Interviewer: The target is a type I restriction enzyme R protein N-terminal domain-containing protein from Methanosarcinales.

Target sequence: MIEIHSNPYTLTTRPDTQESEEPLRERLNLRWVNGCLFNVMAQKRTPQARVEYDAVLWNSRSILFIEYKDSLTAHRRMPAKRAQQVSDFARNIAKTIGFREYNYIIVVNGLESRTVKNGVPVIPLDELERYQPEFQPTQREVEYIDKLIEKHRKTADDELLKELEKLRMMIQERGR

Starting minibinder: GEIIITVYFNDGEVETVTVKVDPDDQDQISLLLTMASRLQEAKSDKERKKLFKLLEALFGVNN

Modelled complex:
């Protein structure tokens, strides 16, 4: 379990094996993003609020919050007011962490064409791999890691440099 | 601004790192969150502890 705190928000993630969400995870195109967190519970205490996001994706400019509905019926049960409230909560989290560009979308299994629920984009699951948010993956994360490697090259800690180079390779491989 | 990352390992250990974030350095923010995602993807506590030590060394505030 990982907890990320940026006052007043706390994001908690768990390793989760819920099979109903596997179709979402299989369709995510991580070439467009620097990283992803799954099963994110976002909360604040004052005023008390709690929202769950099935995925959170980012690059060096933008963050995207995703809610997944495994059927049309599940999507239709979601009130339009709730969709707006969840979107507003995501916007406030993004601003607090430091992202200037952000989106919240709903991804629906069994939806045939894109639509909108109270200003929130609703995307068919089958189109998710072709979804192009306003942000694009950049090579800036690799460049930032290269700066960190150079900064630490003069230290005697070879183990740090090995782990940093390993991280660079893993991130570069994802961006392909 | 500050971001605090806490990792609850499968062996019951808990580790925390505090990062002072420059709000104008979006590369730092992005990499910090990317390392958090790598911690989630790690398959063992051994791998997760190596990544966390890297995170502390790169971004940690001296206490």
């Amino acid at each position: 379990m990982i907890e990320i705190h940026s006052n007043p928000y706390t994001l908690t993630t768990r390793p989760d094996t819920q099979e109903s969400e596997e179709p979402l995870r299989e369709r995510l195109n991580l070439r467009w993003v620097n990283g992803c967190l799954f099963n994110v519970m976002a909360q604040k205490r004052t005023p008390q609020a709690r929202v769950e996001y099935d995925a959170v994706l980012w690059n060096s400019r933008s963050i995207l919050f995703i809610e997944y509905k495994d059927s049309l019926t599940a999507h239709r049960r979601m009130p339009a007011k709730r969709a707006q409230q969840v979107s507003d909560f995501a916007r406030n989290i993004a601003k607090t962490i430091g992202f200037r560009e952000y989106n919240y979308i709903i991804v629906v299994n069994g939806l045939e064409s894109r639509t909108v629920k109270n200003g929130v984009p609703v995307i068919p699951l089958d189109e998710l791999e072709r979804y192009q948010p306003e942000f694009q993956p950049t090579q800036r994360e690799v460049e930032y890691i290269d700066k960190l490697i150079e900064k630490h090259r003069k230290t005697a800690d070879d183990e740090l440099l090995k782990e940093l180079e390993k991280l660079r390779m893993m991130i570069q491989e994802r961006g392909r | 601004g500050e971001i605090i990352i806490t990792v609850y390992f499968n062996d019951g250990e808990v580790e925390t790192v505090t990062v002072k974030v420059d709000p104008d350095d979006q590369d730092q923010i992005s990499l910090l969150l990317t390392m958090a995602s790598r911690l989630q993807e790690a398959k063992s506590d051994k791998e997760r502890k190596k990544l966390f030590k890297l995170l502390e060394a790169l971004f940690g505030v001296n206490n």

Designer: All structures here are modelled, so every effect on binding is a prediction rather than a measurement.

Interviewer: Is L39R, in the binder's first helix, a predicted upgrade over the starting design?

Designer: No, it's a large downgrade. Leucine rests against target I2, whereas arginine only grazes it, and binder Q26 loses its hydrogen bond to the target's G98 backbone. A charge probably suits this greasy spot poorly.

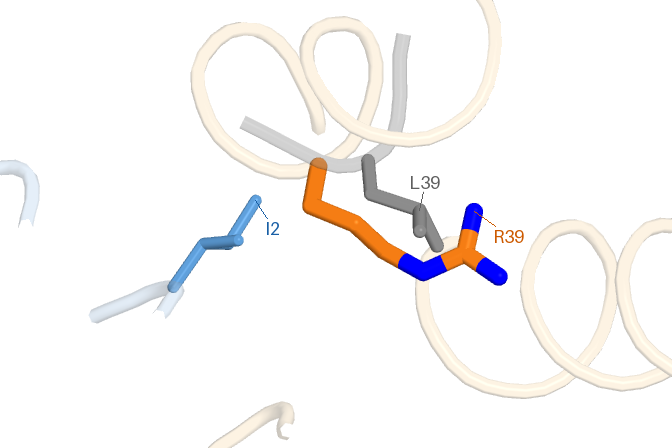
L39R beside target I2, with the old side chain gray, the new one orange and target residues blue. In every panel, a dashed line is a polar contact in that particular model; some don't hold up in repeat predictions, and the text doesn't count them.

Interviewer: What consequence does F59M, in the second helix, have for predicted binding?

Designer: Essentially none. Methionine largely gives up phenylalanine's packing against target Y144, while binder K50 gains a salt bridge to target E159. The ring seems dispensable, but we keep the starting design.

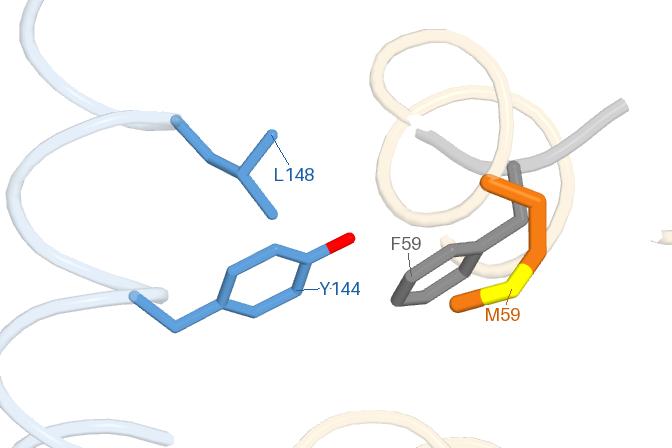
F59M with target Y144 and L148.

Interviewer: With I5W in the strand and L31Y in the first helix, is the variant expected to hold on as well?

Designer: No, far less well. Tryptophan adds packing on target I4. Tyrosine keeps leucine's contacts with target Y144 and I145, leaves E141, and reaches L148, L167 and I171. But binder D27 loses its salt bridge to target R140. The extra bulk may displace the helix, though either mutation could be responsible.

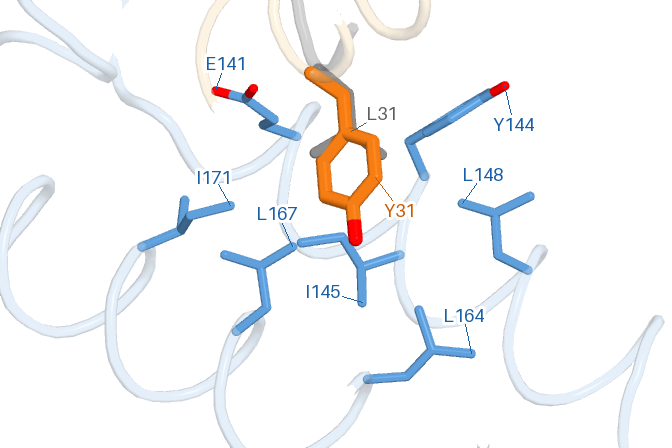
L31Y with target E141, Y144, I145, L148, L167 and I171.

Interviewer: True or false: A36K with L39F, both in the first helix, would outperform the best design so far.

Designer: False, it is predicted to underperform badly. Originally, A36 lies just within reach of target I2, I4 and L37, and L39 meets I2. The variant has no reliable placement, so crowding is only a guess.

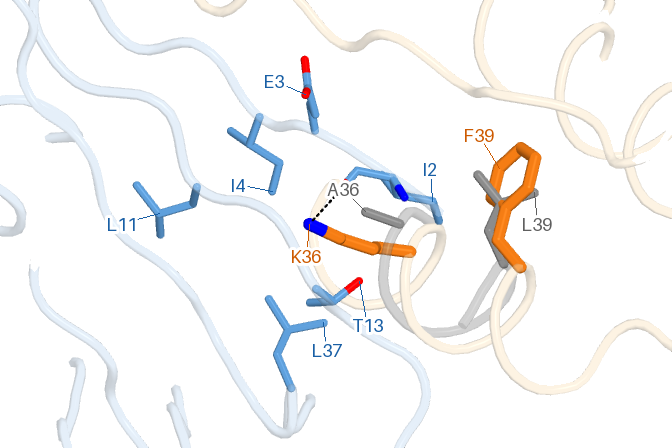
A36K and L39F near target I2, I4 and L37.

Interviewer: Would Q28W with L33Q, in that same helix, outcompete the best design so far?

Designer: No, it is predicted to lose heavily. Position 28 lies against target Y144 either way. Leucine 33 touches target W58 and F99, but glutamine keeps only W58, and binder D24 loses its salt bridge to target R100. A polar group among aromatics could be costly, although the mutations aren't separated.

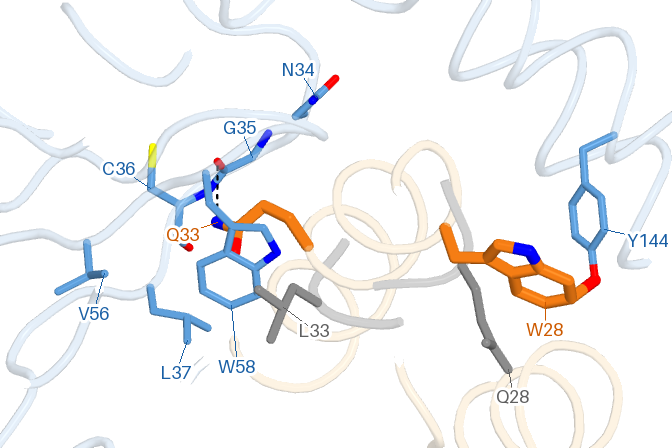
L33Q and Q28W with target residues including W58 and Y144.

Interviewer: Is L31K a predicted upgrade?

Designer: No, a steep downgrade. Lysine keeps contact with target E141 but abandons Y144 and I145. The nearby acid apparently can't compensate for lost hydrophobic packing.

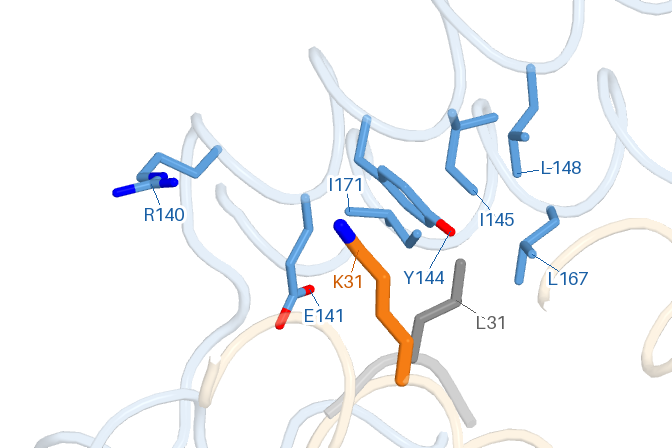
L31K with target E141, Y144 and I145.

Interviewer: What does A36Q do to modelled binding?

Designer: It becomes much weaker. Glutamine presses against target I2, I4 and L37, which alanine only brushes, while the bridge from binder D24 to target R100 disappears. Filling this hydrophobic space with a polar amide probably costs more than it gains.

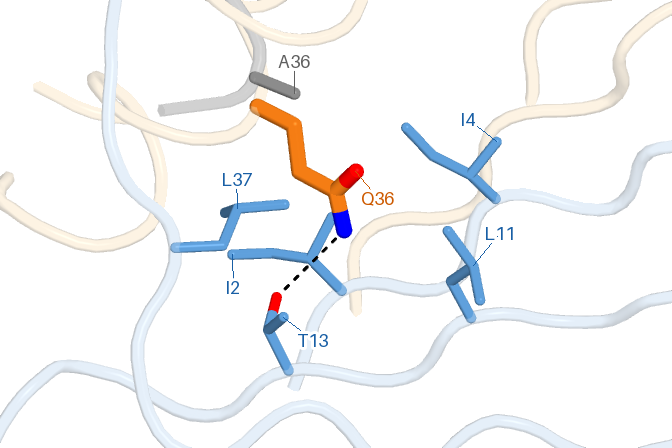
A36Q with target I2, I4 and L37.

Interviewer: Does the L54H variant, changed in the second helix, hold on as well in the prediction?

Designer: Yes, and even better. Leucine touches target L160, E163, L164 and L167, while histidine sits against E159 and L160. Binder R38 gains a salt bridge to target E163 and moves away from the like-charged R174, though it nears K166. Histidine may suit this acidic edge and free E163 for pairing. L54H is carried forward into the best design so far.

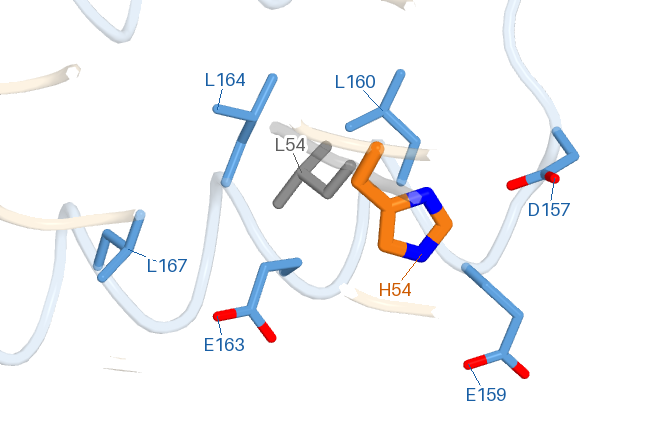
L54H with target E159, L160, E163, L164 and L167.

Interviewer: True or false: I3T with I5N, in the strand, would outperform that design.

Designer: False, its predicted binding is far weaker. Neither isoleucine makes much target contact, and threonine adds little. Asparagine 5 takes a backbone hydrogen bond with target H5, while binder I4 and T6 lose theirs with target H5 and E3. That suggests the strand pairing has slipped.

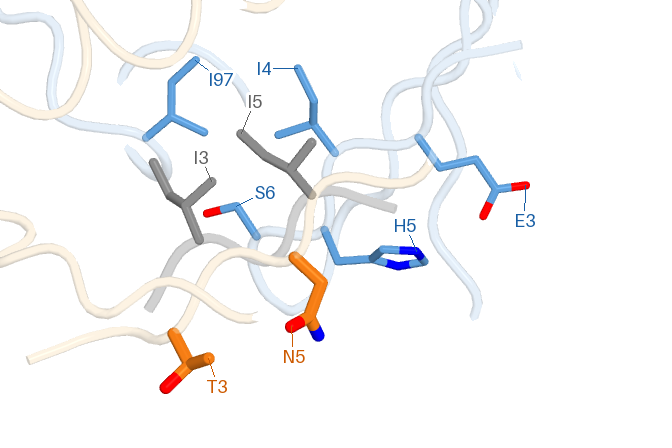
I5N and I3T with target E3, I4, H5, S6 and I97.

Interviewer: Would D25E in the loop, plus R48P in the second helix, outcompete the best design so far?

Designer: No, it is expected to lose by a wide margin. Either acid merely skims target Y144, and neither residue at 48 has a stable target contact. The contacts don't explain the result, though proline might disrupt the helix.

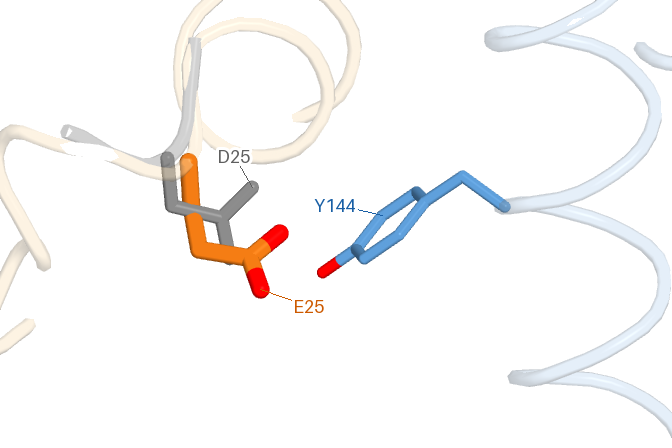
D25E beside target Y144.

Interviewer: Is M35V, in the first helix, a predicted upgrade?

Designer: No, a major downgrade. Methionine reaches target L167, while valine makes no lasting contact. It is probably too short, and its branching is less favorable in a helix.

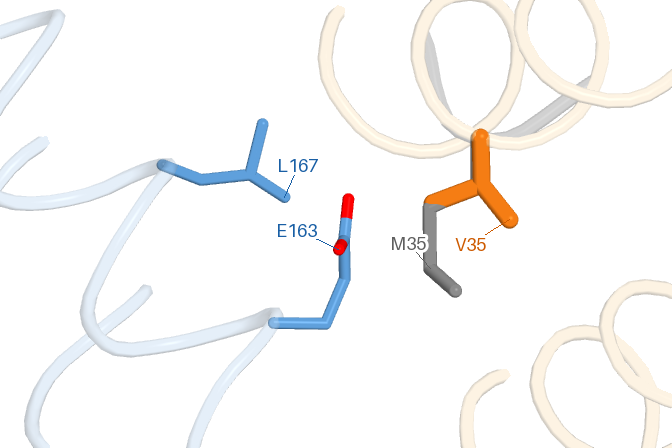
M35V with target E163 and L167.

Interviewer: What happens to computed binding with S30P and L33P, both in that helix?

Designer: It becomes far weaker. Serine hydrogen-bonds to target N34 and, through its backbone, to W58. Leucine nestles against target I4, W58 and F99. With the prolines there is no trustworthy bound arrangement, plausibly because they lack the backbone NH a helix needs.

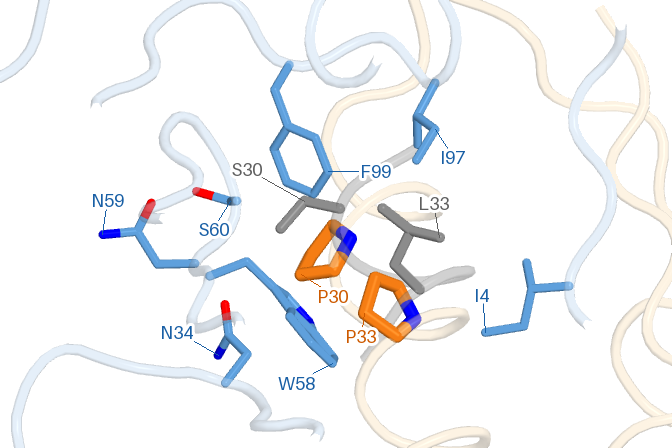
S30P and L33P with target I4, N34, W58, S60 and F99.

Interviewer: Is the P23K variant, changed in the loop, expected to hold on as well?

Designer: Yes, just as well. Proline hardly meets target G98, whereas lysine lies against it and hydrogen-bonds to the target's K95 backbone. Competition from water may limit that bond's value. The best design so far stays unchanged.

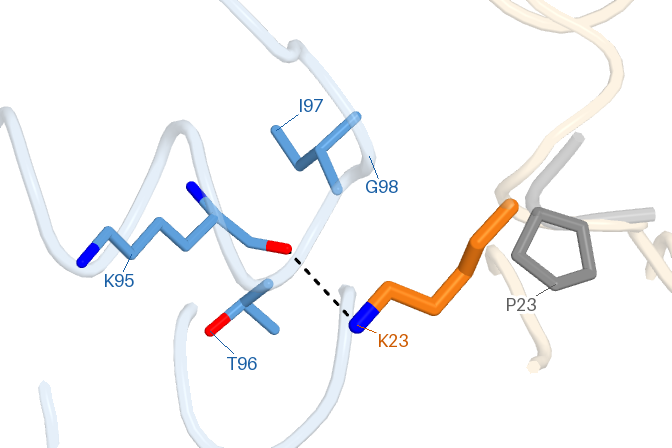
P23K with target K95, T96, I97 and G98.

Interviewer: True or false: A57K, in the second helix, would outperform it.

Designer: False, the two are predicted to tie. Alanine is only fleetingly near target H152 and L160. Lysine leans on L160 and forms a salt bridge with target D157, but such pairs often gain little when exposed to water. We keep alanine.

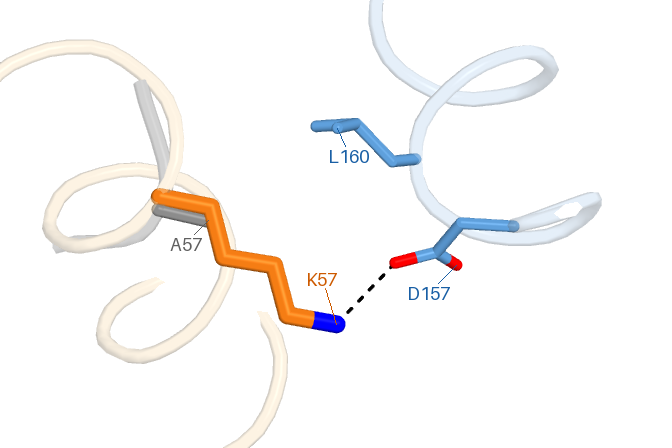
A57K with target D157 and L160.

Interviewer: Would A36N outcompete the best design so far?

Designer: No, it is predicted to lose. Asparagine makes fuller contact with target I4 than alanine does, but binder M35 comes off target L167. As with glutamine, an amide seems mismatched to this hydrophobic patch.

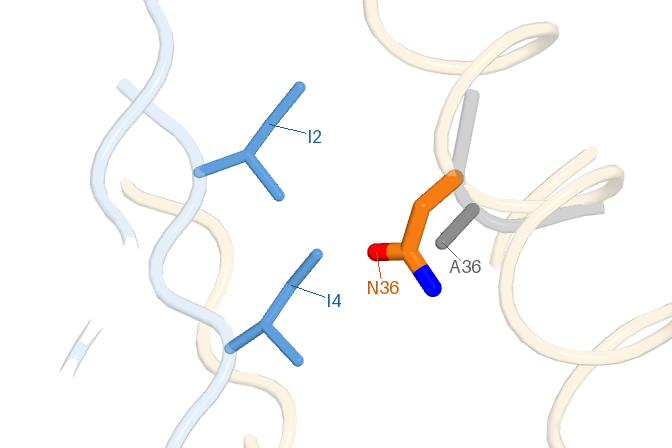
A36N with target I2 and I4.

Interviewer: Is I4P, in the binder's strand, a predicted upgrade?

Designer: No, a large downgrade. Proline retains both packing and a backbone hydrogen bond with target H5, so the local contacts don't explain it. Elsewhere, binder L33 leaves target I4, and binder Q40 loses packing on target F38. Proline may distort the strand.

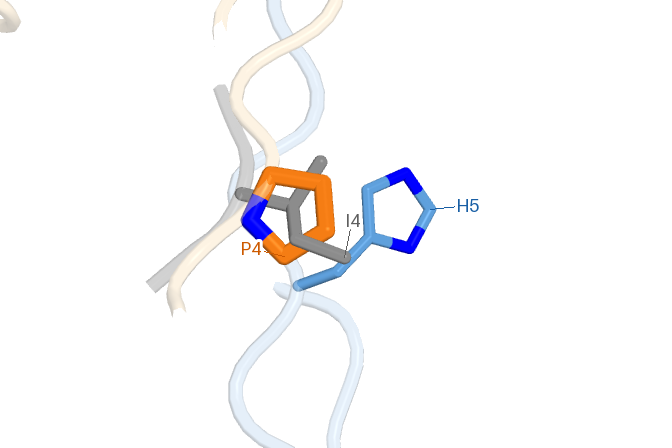
Binder I4P beside target H5.

Interviewer: What consequence do R48G and K50I, in the second helix, have for modelled binding?

Designer: It becomes weaker. Position 48 has no persistent target contact either way, and both residues at 50 only graze target E159. Binder Y8 and L51 lose packing on target E3 and E163, respectively. Glycine might loosen the helix, or removing positive charge near target acids might matter.

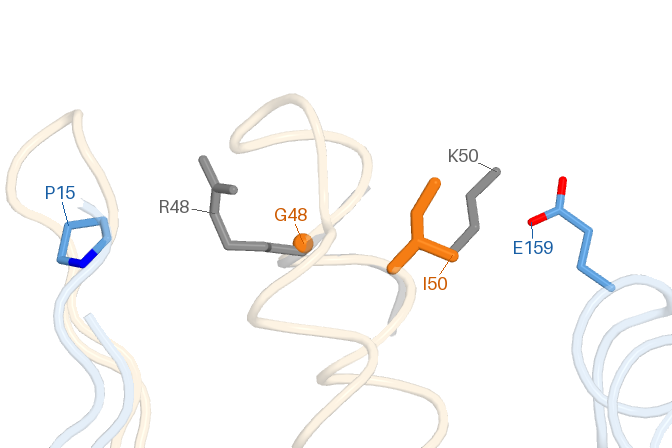
K50I and R48G with target P15 and E159.

Interviewer: With P23K and A36V together, is the variant expected to hold on as well?

Designer: Yes, and even better. Lysine again bonds to the target's K95 backbone. Valine fits against target I4 and L37, where alanine only brushes I4, although binder L39 loses its packing on target I2. Since P23K alone ties, valine probably supplies the gain, alone or in concert with lysine. Unlike the amides, it fills this space with a compact nonpolar group. Both mutations are kept.

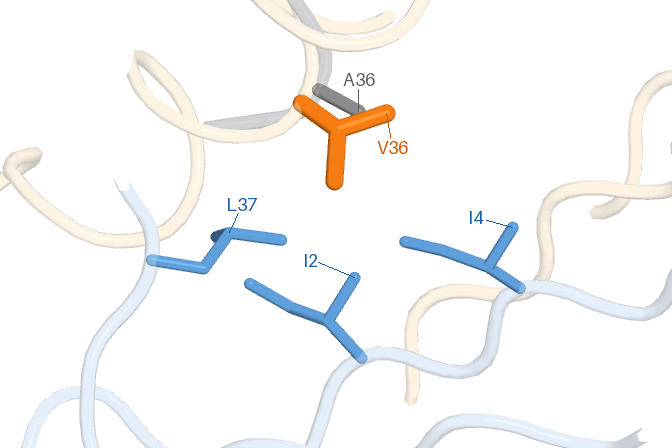
A36V with target I2, I4 and L37.

Interviewer: Which design is best overall?

Designer: The one carrying P23K, A36V and L54H. It is predicted to bind far better than the start, with a confidently modelled interface.

Final sequence: GEIIITVYFNDGEVETVTVKVDKDDQDQISLLLTMVSRLQEAKSDKERKKLFKHLEALFGVNN

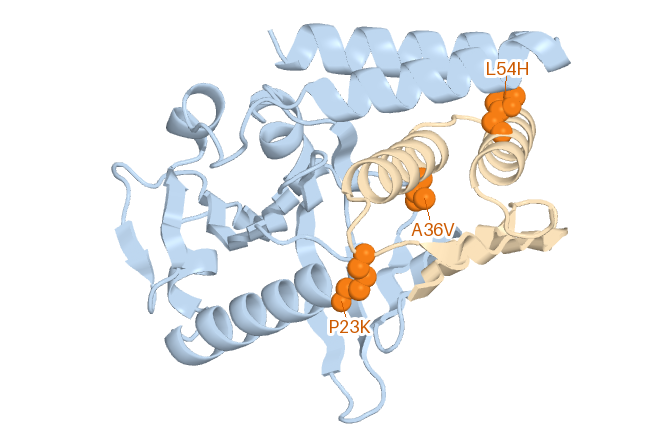
The final complex, with the target pale blue, the binder pale orange and side chains that differ from the start as orange spheres.

Interviewer: What does this target want from a binder?

Designer: The predictions favor an intact strand, with binder I4, T6 and Y8 pairing through their backbones with target H5, E3 and M1. They also favor a hydrophobic face on the first helix: leucine at 31 for target Y144 and I145, leucine at 33 for W58 and F99, methionine at 35 for L167, and valine at 36 for I4 and L37.

Around that face, the favored design pairs binder D24, D27 and R38 with target R100, R140 and E163, and places binder H54 beside target E159 and E163. Binder positions 23, 57 and 59 tolerate the substitutions tried.

The predictions discourage positive charge at binder 31 or 39, amides at 36, shortening 35 to valine, and proline in the strand or helices, though the helical prolines appear only in double mutations. Extra contacts alone are a poor guide, since their chemistry appears to matter more than their number.